Antibody Fv design against acyl carrier protein

The starting design is an antibody Fv that sits, mainly through its heavy-chain loops, on an acidic, largely helical face of acyl carrier protein. All structures here are computed, and every binding outcome is inferred from them rather than measured.

Target: MSDIEQRVKNVVVEQLGVDEAEVTNAASFVDDLGADSLDTVELVMALEEEFGTEIPDEEAEKITTVQLAIDYVKSHQ

Starting design: VH: QITLKESGPTLVKPTQTLTLTCTVSGFSLTRIRMNWIRQPPGKALEWLGVILAPEHKDYNAAFMSRLTITKDNSKNQVVLTMNNMDPVDTATYYCARANTRVGRRTFDYWGQGTLVTVSS VL: DIQMTQSPSSLSASVGDRVTITCKASQDIKNKLAWYQQKPGKAPKLLIYDASKRFTGVPDRFSGSGYGTDFTFTISSLQPEDIATYFCQQGYKSLLTFGQGTKLEIK

Predicted starting complex, target first:
Amino acid sequence: MSDIEQRVKNVVVEQLGVDEAEVTNAASFVDDLGADSLDTVELVMALEEEFGTEIPDEEAEKITTVQLAIDYVKSHQ
Amino acid sequence: QITLKESGPTLVKPTQTLTLTCTVSGFSLTRIRMNWIRQPPGKALEWLGVILAPEHKDYNAAFMSRLTITKDNSKNQVVLTMNNMDPVDTATYYCARANTRVGRRTFDYWGQGTLVTVSS
Amino acid sequence: DIQMTQSPSSLSASVGDRVTITCKASQDIKNKLAWYQQKPGKAPKLLIYDASKRFTGVPDRFSGSGYGTDFTFTISSLQPEDIATYFCQQGYKSLLTFGQGTKLEIK
């Protein structure tokens, strides 16, 4: 597991209050991890802080799974 | 030390608008969910709504048409506005913060509450 | 909407007794269940979150268990200061809902 992948998963665990075992790469924030719209906003903000990057609202709306979050961070480092 | 305190009128006439202010200290409102919850005398708690940011709010559908919650991070204040008050809205009103590290959507700190009586 | 139903609505017990309160959710909420203590005229205090985890500073005589729809809150040895109303709250879906409460009195 890459450093970015593990760091993204750590942010998801902390922000959504879920168990690490639930945070698979394919997991959907809403459908699998029970996120509501406020959770997704908080998650994006936490990712921006963790990786020192900005995620425009248009891109944030597309980040619906753990893998998509990992992909975004990798492509914007 | 984390504190939350509700302030505002304790008596409101029917049809008037209620405005309550929750003032916090000991933590930053930035990136923190703030909730309003009320308890009618002798009855169960009712969740009214939550605010994270100006564009990110959620309201109980039963109150959505007359409820507004706003947040001013620089003043450490969260404001509840509730229009067209009715005697059935008589309740103790609480602000409370939600903390994801303490379960999902669980309220770890509450204000002392303020009783609002709606009466002619 | 997820309805939370507690039983019993009230109970009376002696100091030292084991007290058990149950909470039933109208649909699966996993472990996203909290228990609160509310003394007359006071704000609720969080006791248990995620069904079984004690909040900071909560005495170990308070415990919780359950998953899915059926949850149990237990006071292992009732103390005089435990007179209060206890209620559950689901945090699984955004329309957050509370149980109607269980009023606990000491004989």

Binder residues carry H: or L: for the heavy or light chain, and target residues have no prefix. Numbering is sequential along each chain, not by an antibody scheme.

At the outset, H:V50, H:L52 and H:H56 gather around L38, and H:R31 rests on M45. H:R33, H:R104 and H:R105 form salt bridges within the cluster of D36, D39 and E42. H:R101 pairs with E14, and L:K32 hydrogen-bonds to the G17 backbone. Each step applies swaps to the template, the best design so far, and is compared with it.

1. The swaps are H:L29->I, H:R104->P and L:G91->A. Only H:R104 has steady contacts beforehand, pairing with D39 and hydrogen-bonding to the backbone of L16, L33 and G34. The variant is predicted to bind more tightly and becomes the template. The proline just grazes Q15, D39 and E42, and the other new residues make no lasting contact. Contacts do not explain the gain; proline may stiffen CDR-H3, but its effect is not isolated.

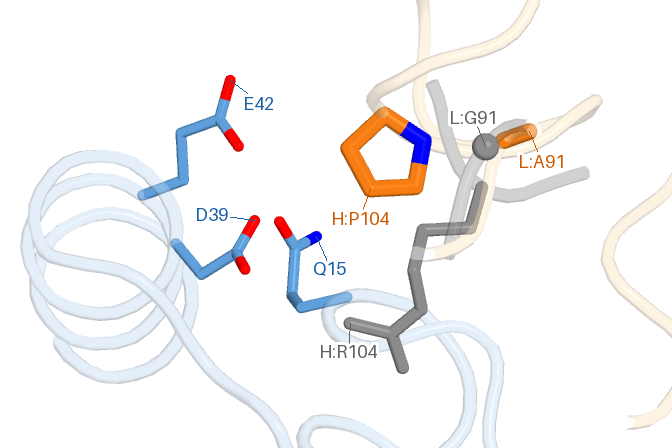
H:R104->P and L:G91->A near Q15, D39 and E42, with the old binder overlaid on the new pose (old side chains gray, new ones orange, target residues blue). The close-ups each come from a single predicted structure, whose polar contacts are dashed; the discussion ignores those that don't recur across predictions.

2. H:R105->H replaces an arginine that forms salt bridges with D36 and D39. The swap is predicted to destabilize the complex and is dropped. Histidine only brushes D36, and the template's salt bridge between L:K30 and E22 also disappears. A shorter, mostly neutral side chain probably cannot hold both carboxylates.

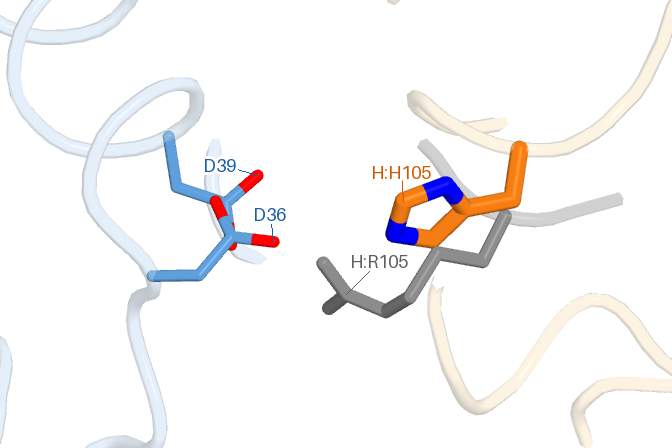
H:R105->H beside D36 and D39.

3. H:L52->N changes a CDR-H2 leucine lying against L38, V41 and E42. This design is predicted to bind more weakly, so the template stands. Asparagine touches and hydrogen-bonds to E42, but the pose shifts, separating H:R31 from M45, H:T100 from Q15 and L:K30 from E22. The polar bond seems a poor trade for covering L38 and V41.

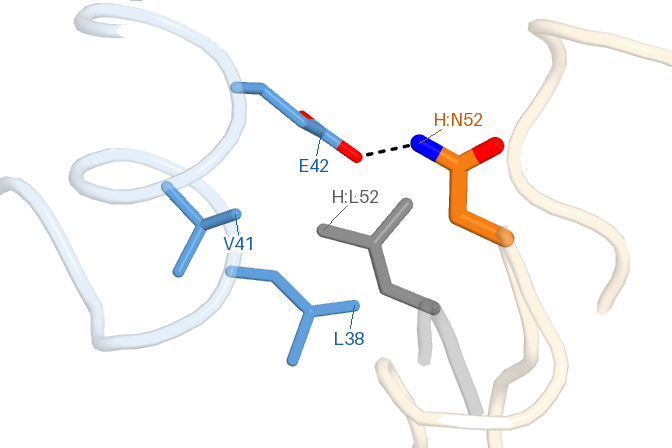
H:L52->N with L38, V41 and E42.

4. H:A53->L, L:K93->D and L:S94->E alter residues with no steady hold on the target. Predicted binding is about unchanged, and the template stays. H:L53 meets V41 and M45, and H:L52 gains M45, while L:E94 lies near the like-charged D36 and L:K30 loses E22. Better nonpolar packing may be offset by adding negative charge against an acidic target.

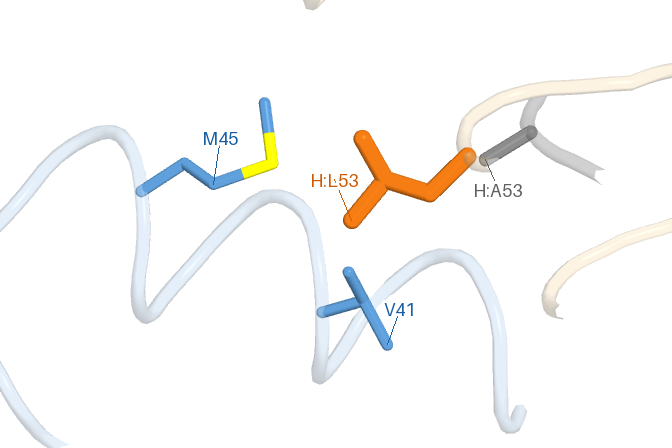
H:A53->L with V41 and M45.

5. H:R31->K comes with L:S94->E. The arginine rests on M45 and pairs with E49, whereas the serine has no regular partner. Together the swaps are predicted to stabilize the complex, and both carry forward. Lysine keeps M45 but not E49, L:E94 sits near D36, and the L:K30 bridge to E22 goes. These contacts do not account for the improvement, and neither swap can be credited alone.

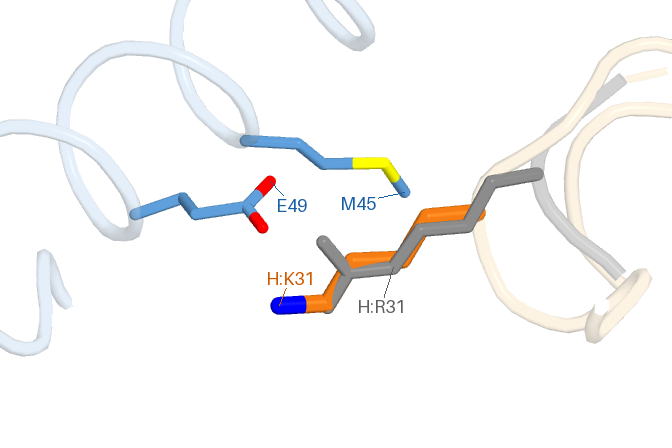
H:R31->K near M45 and E49.

6. H:L52->Y and H:T100->S are made together. The leucine now touches L38, V41, E42 and M45; the threonine lies against Q15 and E42 and hydrogen-bonds to Q15. The variant is predicted to bind far more weakly and is set aside. It cannot be placed reliably on the target, so its contacts are unknown. Tyrosine may be too bulky, and losing threonine's methyl group may also cost packing.

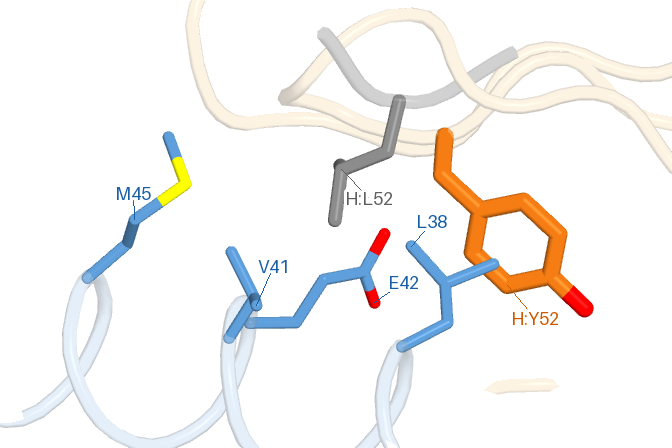
H:L52->Y with L38, V41, E42 and M45.

7. H:L52->I changes the same leucine, while H:P104->L replaces the proline that skims Q15, D39 and E42. The pair is predicted to destabilize the complex greatly and is not kept. No dependable pose emerges. The site may need leucine's particular shape, CDR-H3 may need proline's rigidity, or both.

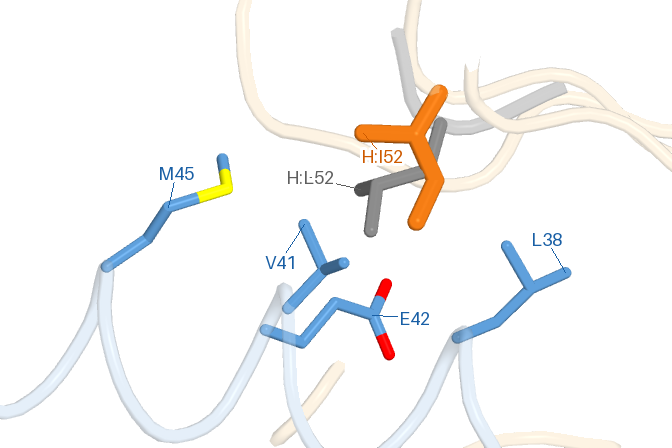
H:L52->I with L38, V41, E42 and M45.

8. H:T100->P accompanies the reversion L:A91->G. The threonine contacts Q15 and E42, and the alanine has no steady partner. The result is predicted to bind more weakly, leaving the template in place. Proline still touches both residues but lacks the Q15 hydrogen bond, and H:D58 comes close to the like-charged D36. Either change could contribute, as could glycine's flexibility.

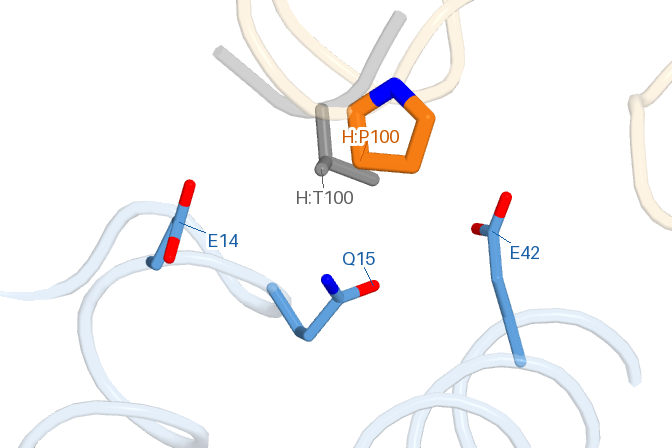
H:T100->P near E14, Q15 and E42.

9. The swaps are H:R33->S and H:H56->D. The arginine lies against L38 and bridges to D39 and E42; the histidine covers L38 and V41. This design is predicted to bind much more weakly and is discarded. Its placement is uncertain. Serine cannot supply the salt bridges, and aspartate would put charge against a nonpolar patch, so both plausibly hurt.

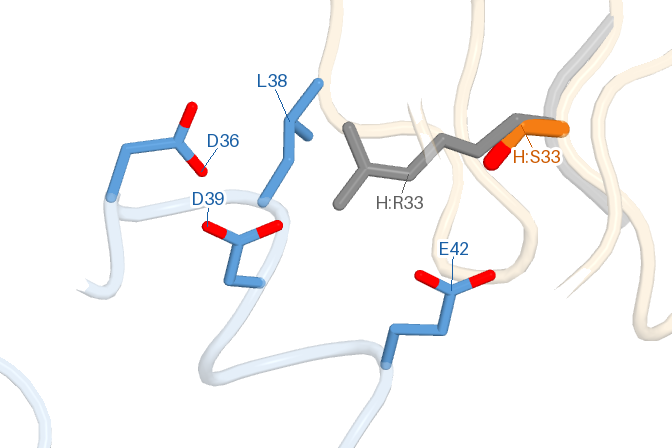
H:R33->S near D36, L38, D39 and E42, with the variant overlaid on the template's pose.

10. This step combines H:T100->P, H:P104->R and L:E94->G. Beforehand, the threonine holds Q15 and E42, the proline makes only glancing contacts, and the glutamate is near D36. The combination is predicted to destabilize the complex severely, and the template is retained. H:R104 bridges to D39 and E42 and touches Q15, hydrogen-bonding to its backbone, while H:P100 and L:G94 have no stable contacts. The arginine may displace position 100, where proline stays in contact in step 8.

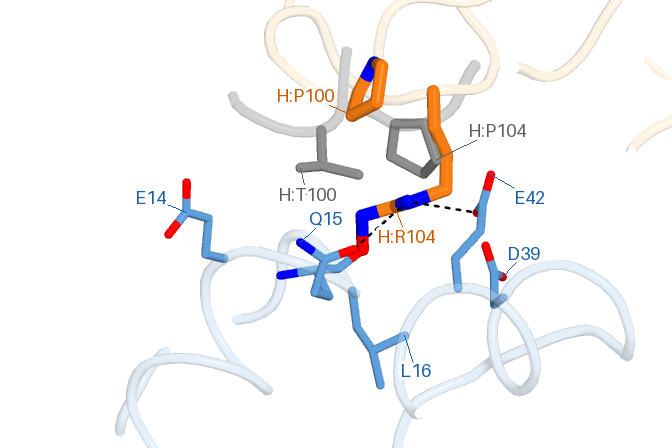
H:P104->R and H:T100->P among E14, Q15, L16, D39 and E42.

11. H:R33->K, H:R105->Q and L:K32->T change three basic residues. The arginines together engage D36, D39 and E42, and the lysine bonds to the G17 backbone. The variant is predicted to bind far more weakly and is dropped. There is no trustworthy pose to inspect. Reduced positive charge is a likely cause, though lysine at H:33 is not tested alone.

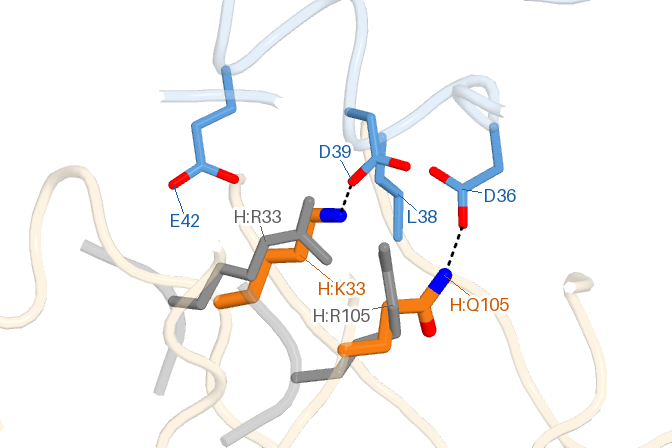
H:R33->K and H:R105->Q with D36, L38, D39 and E42.

12. H:K31->R, H:D58->R and H:A98->S come together. The lysine rests on M45, the aspartate grazes L38, and the alanine makes no lasting contact. The set is predicted to destabilize the complex and is not adopted. H:R31 keeps M45, H:R58 leans on L38 and hydrogen-bonds to S37, and H:S98 finds no partner. The contacts leave this loss unexplained.

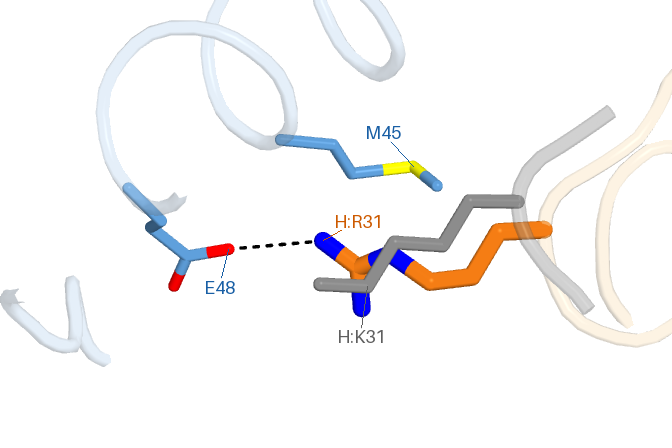
H:K31->R near M45 and E48.

13. H:R33->I replaces the arginine on L38, D39 and E42, and H:A53->G replaces an alanine that just reaches M45. The design is predicted to bind much more weakly, so the template holds. Its position on the target is unresolved. As in steps 9 and 11, losing H:R33 is a likely contributor, although it never changes alone.

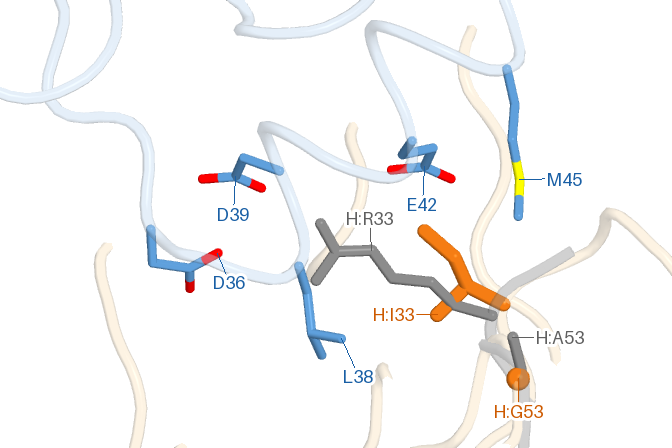
H:R33->I and H:A53->G near D36, L38, D39, E42 and M45, with the variant overlaid on the template's pose.

14. H:K31->R, H:P104->R and L:E94->S restore starting residues. In the template, the lysine touches M45, the proline brushes Q15, D39 and E42, and the glutamate neighbors D36. The reversions are predicted to destabilize the complex strongly and are left out. H:R31 retains M45, L:S94 has no steady contact, and H:R104 meets L16 and pairs with D39. H:T100 loses its packing against Q15, again suggesting that arginine at H:104 disturbs the loop.

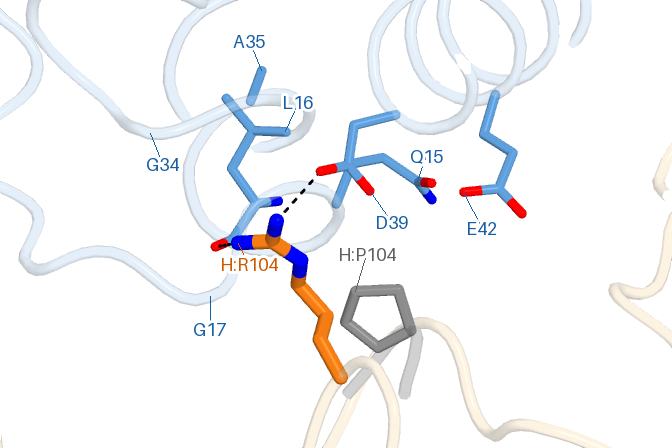
H:P104->R with nearby residues including Q15, L16 and D39.

15. H:A53->L alone enlarges the alanine at the edge of M45. The variant is predicted to bind more tightly and becomes the template. Leucine settles against M45, probably burying more nonpolar surface. The same swap brings no net gain in step 4, where its companions or the different template may mask the benefit.

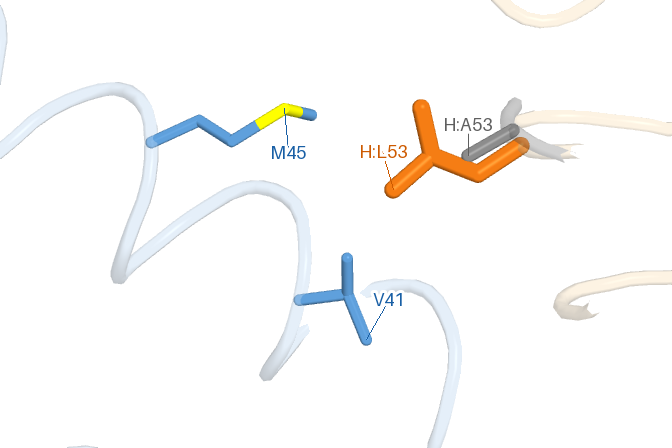
H:A53->L beside V41 and M45.

The design from step 15 is the best overall. It carries H:L29->I, H:R31->K, H:A53->L, H:R104->P, L:G91->A and L:S94->E, has a confidently modelled interface, and is predicted to bind far more tightly than the start.

Final design: VH: QITLKESGPTLVKPTQTLTLTCTVSGFSITKIRMNWIRQPPGKALEWLGVILLPEHKDYNAAFMSRLTITKDNSKNQVVLTMNNMDPVDTATYYCARANTRVGPRTFDYWGQGTLVTVSS VL: DIQMTQSPSSLSASVGDRVTITCKASQDIKNKLAWYQQKPGKAPKLLIYDASKRFTGVPDRFSGSGYGTDFTFTISSLQPEDIATYFCQQAYKELLTFGQGTKLEIK

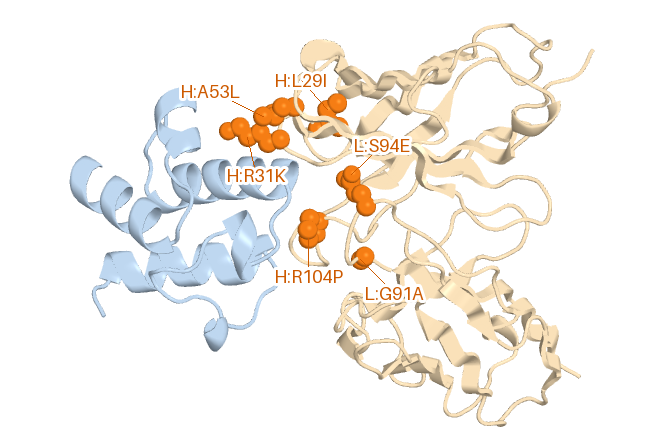
The whole final complex, with the target pale blue, the binder pale orange and side chains that differ from the start as orange spheres.

Against this target, the predictions favor long, positive side chains at the acidic cluster, with H:R33 on D39 and E42 and H:R105 on D36 and D39. Beside them, they favor close packing over L38, V41 and M45, supplied by leucines at H:52 and H:53 along with H:H56 and H:K31. H:T100 on Q15 and L:K32 on the G17 backbone complete the interface. Proline at H:104 and glutamate at L:94 belong to the favored designs, but neither is tested alone.

The predictions disfavor replacing H:R33 or H:R105, or putting asparagine at H:52; tyrosine and isoleucine there also fare poorly, though only tried alongside other swaps. Extra arginines are not automatically useful, since the variants adding one at H:58 or H:104 are predicted to bind more weakly despite new contacts.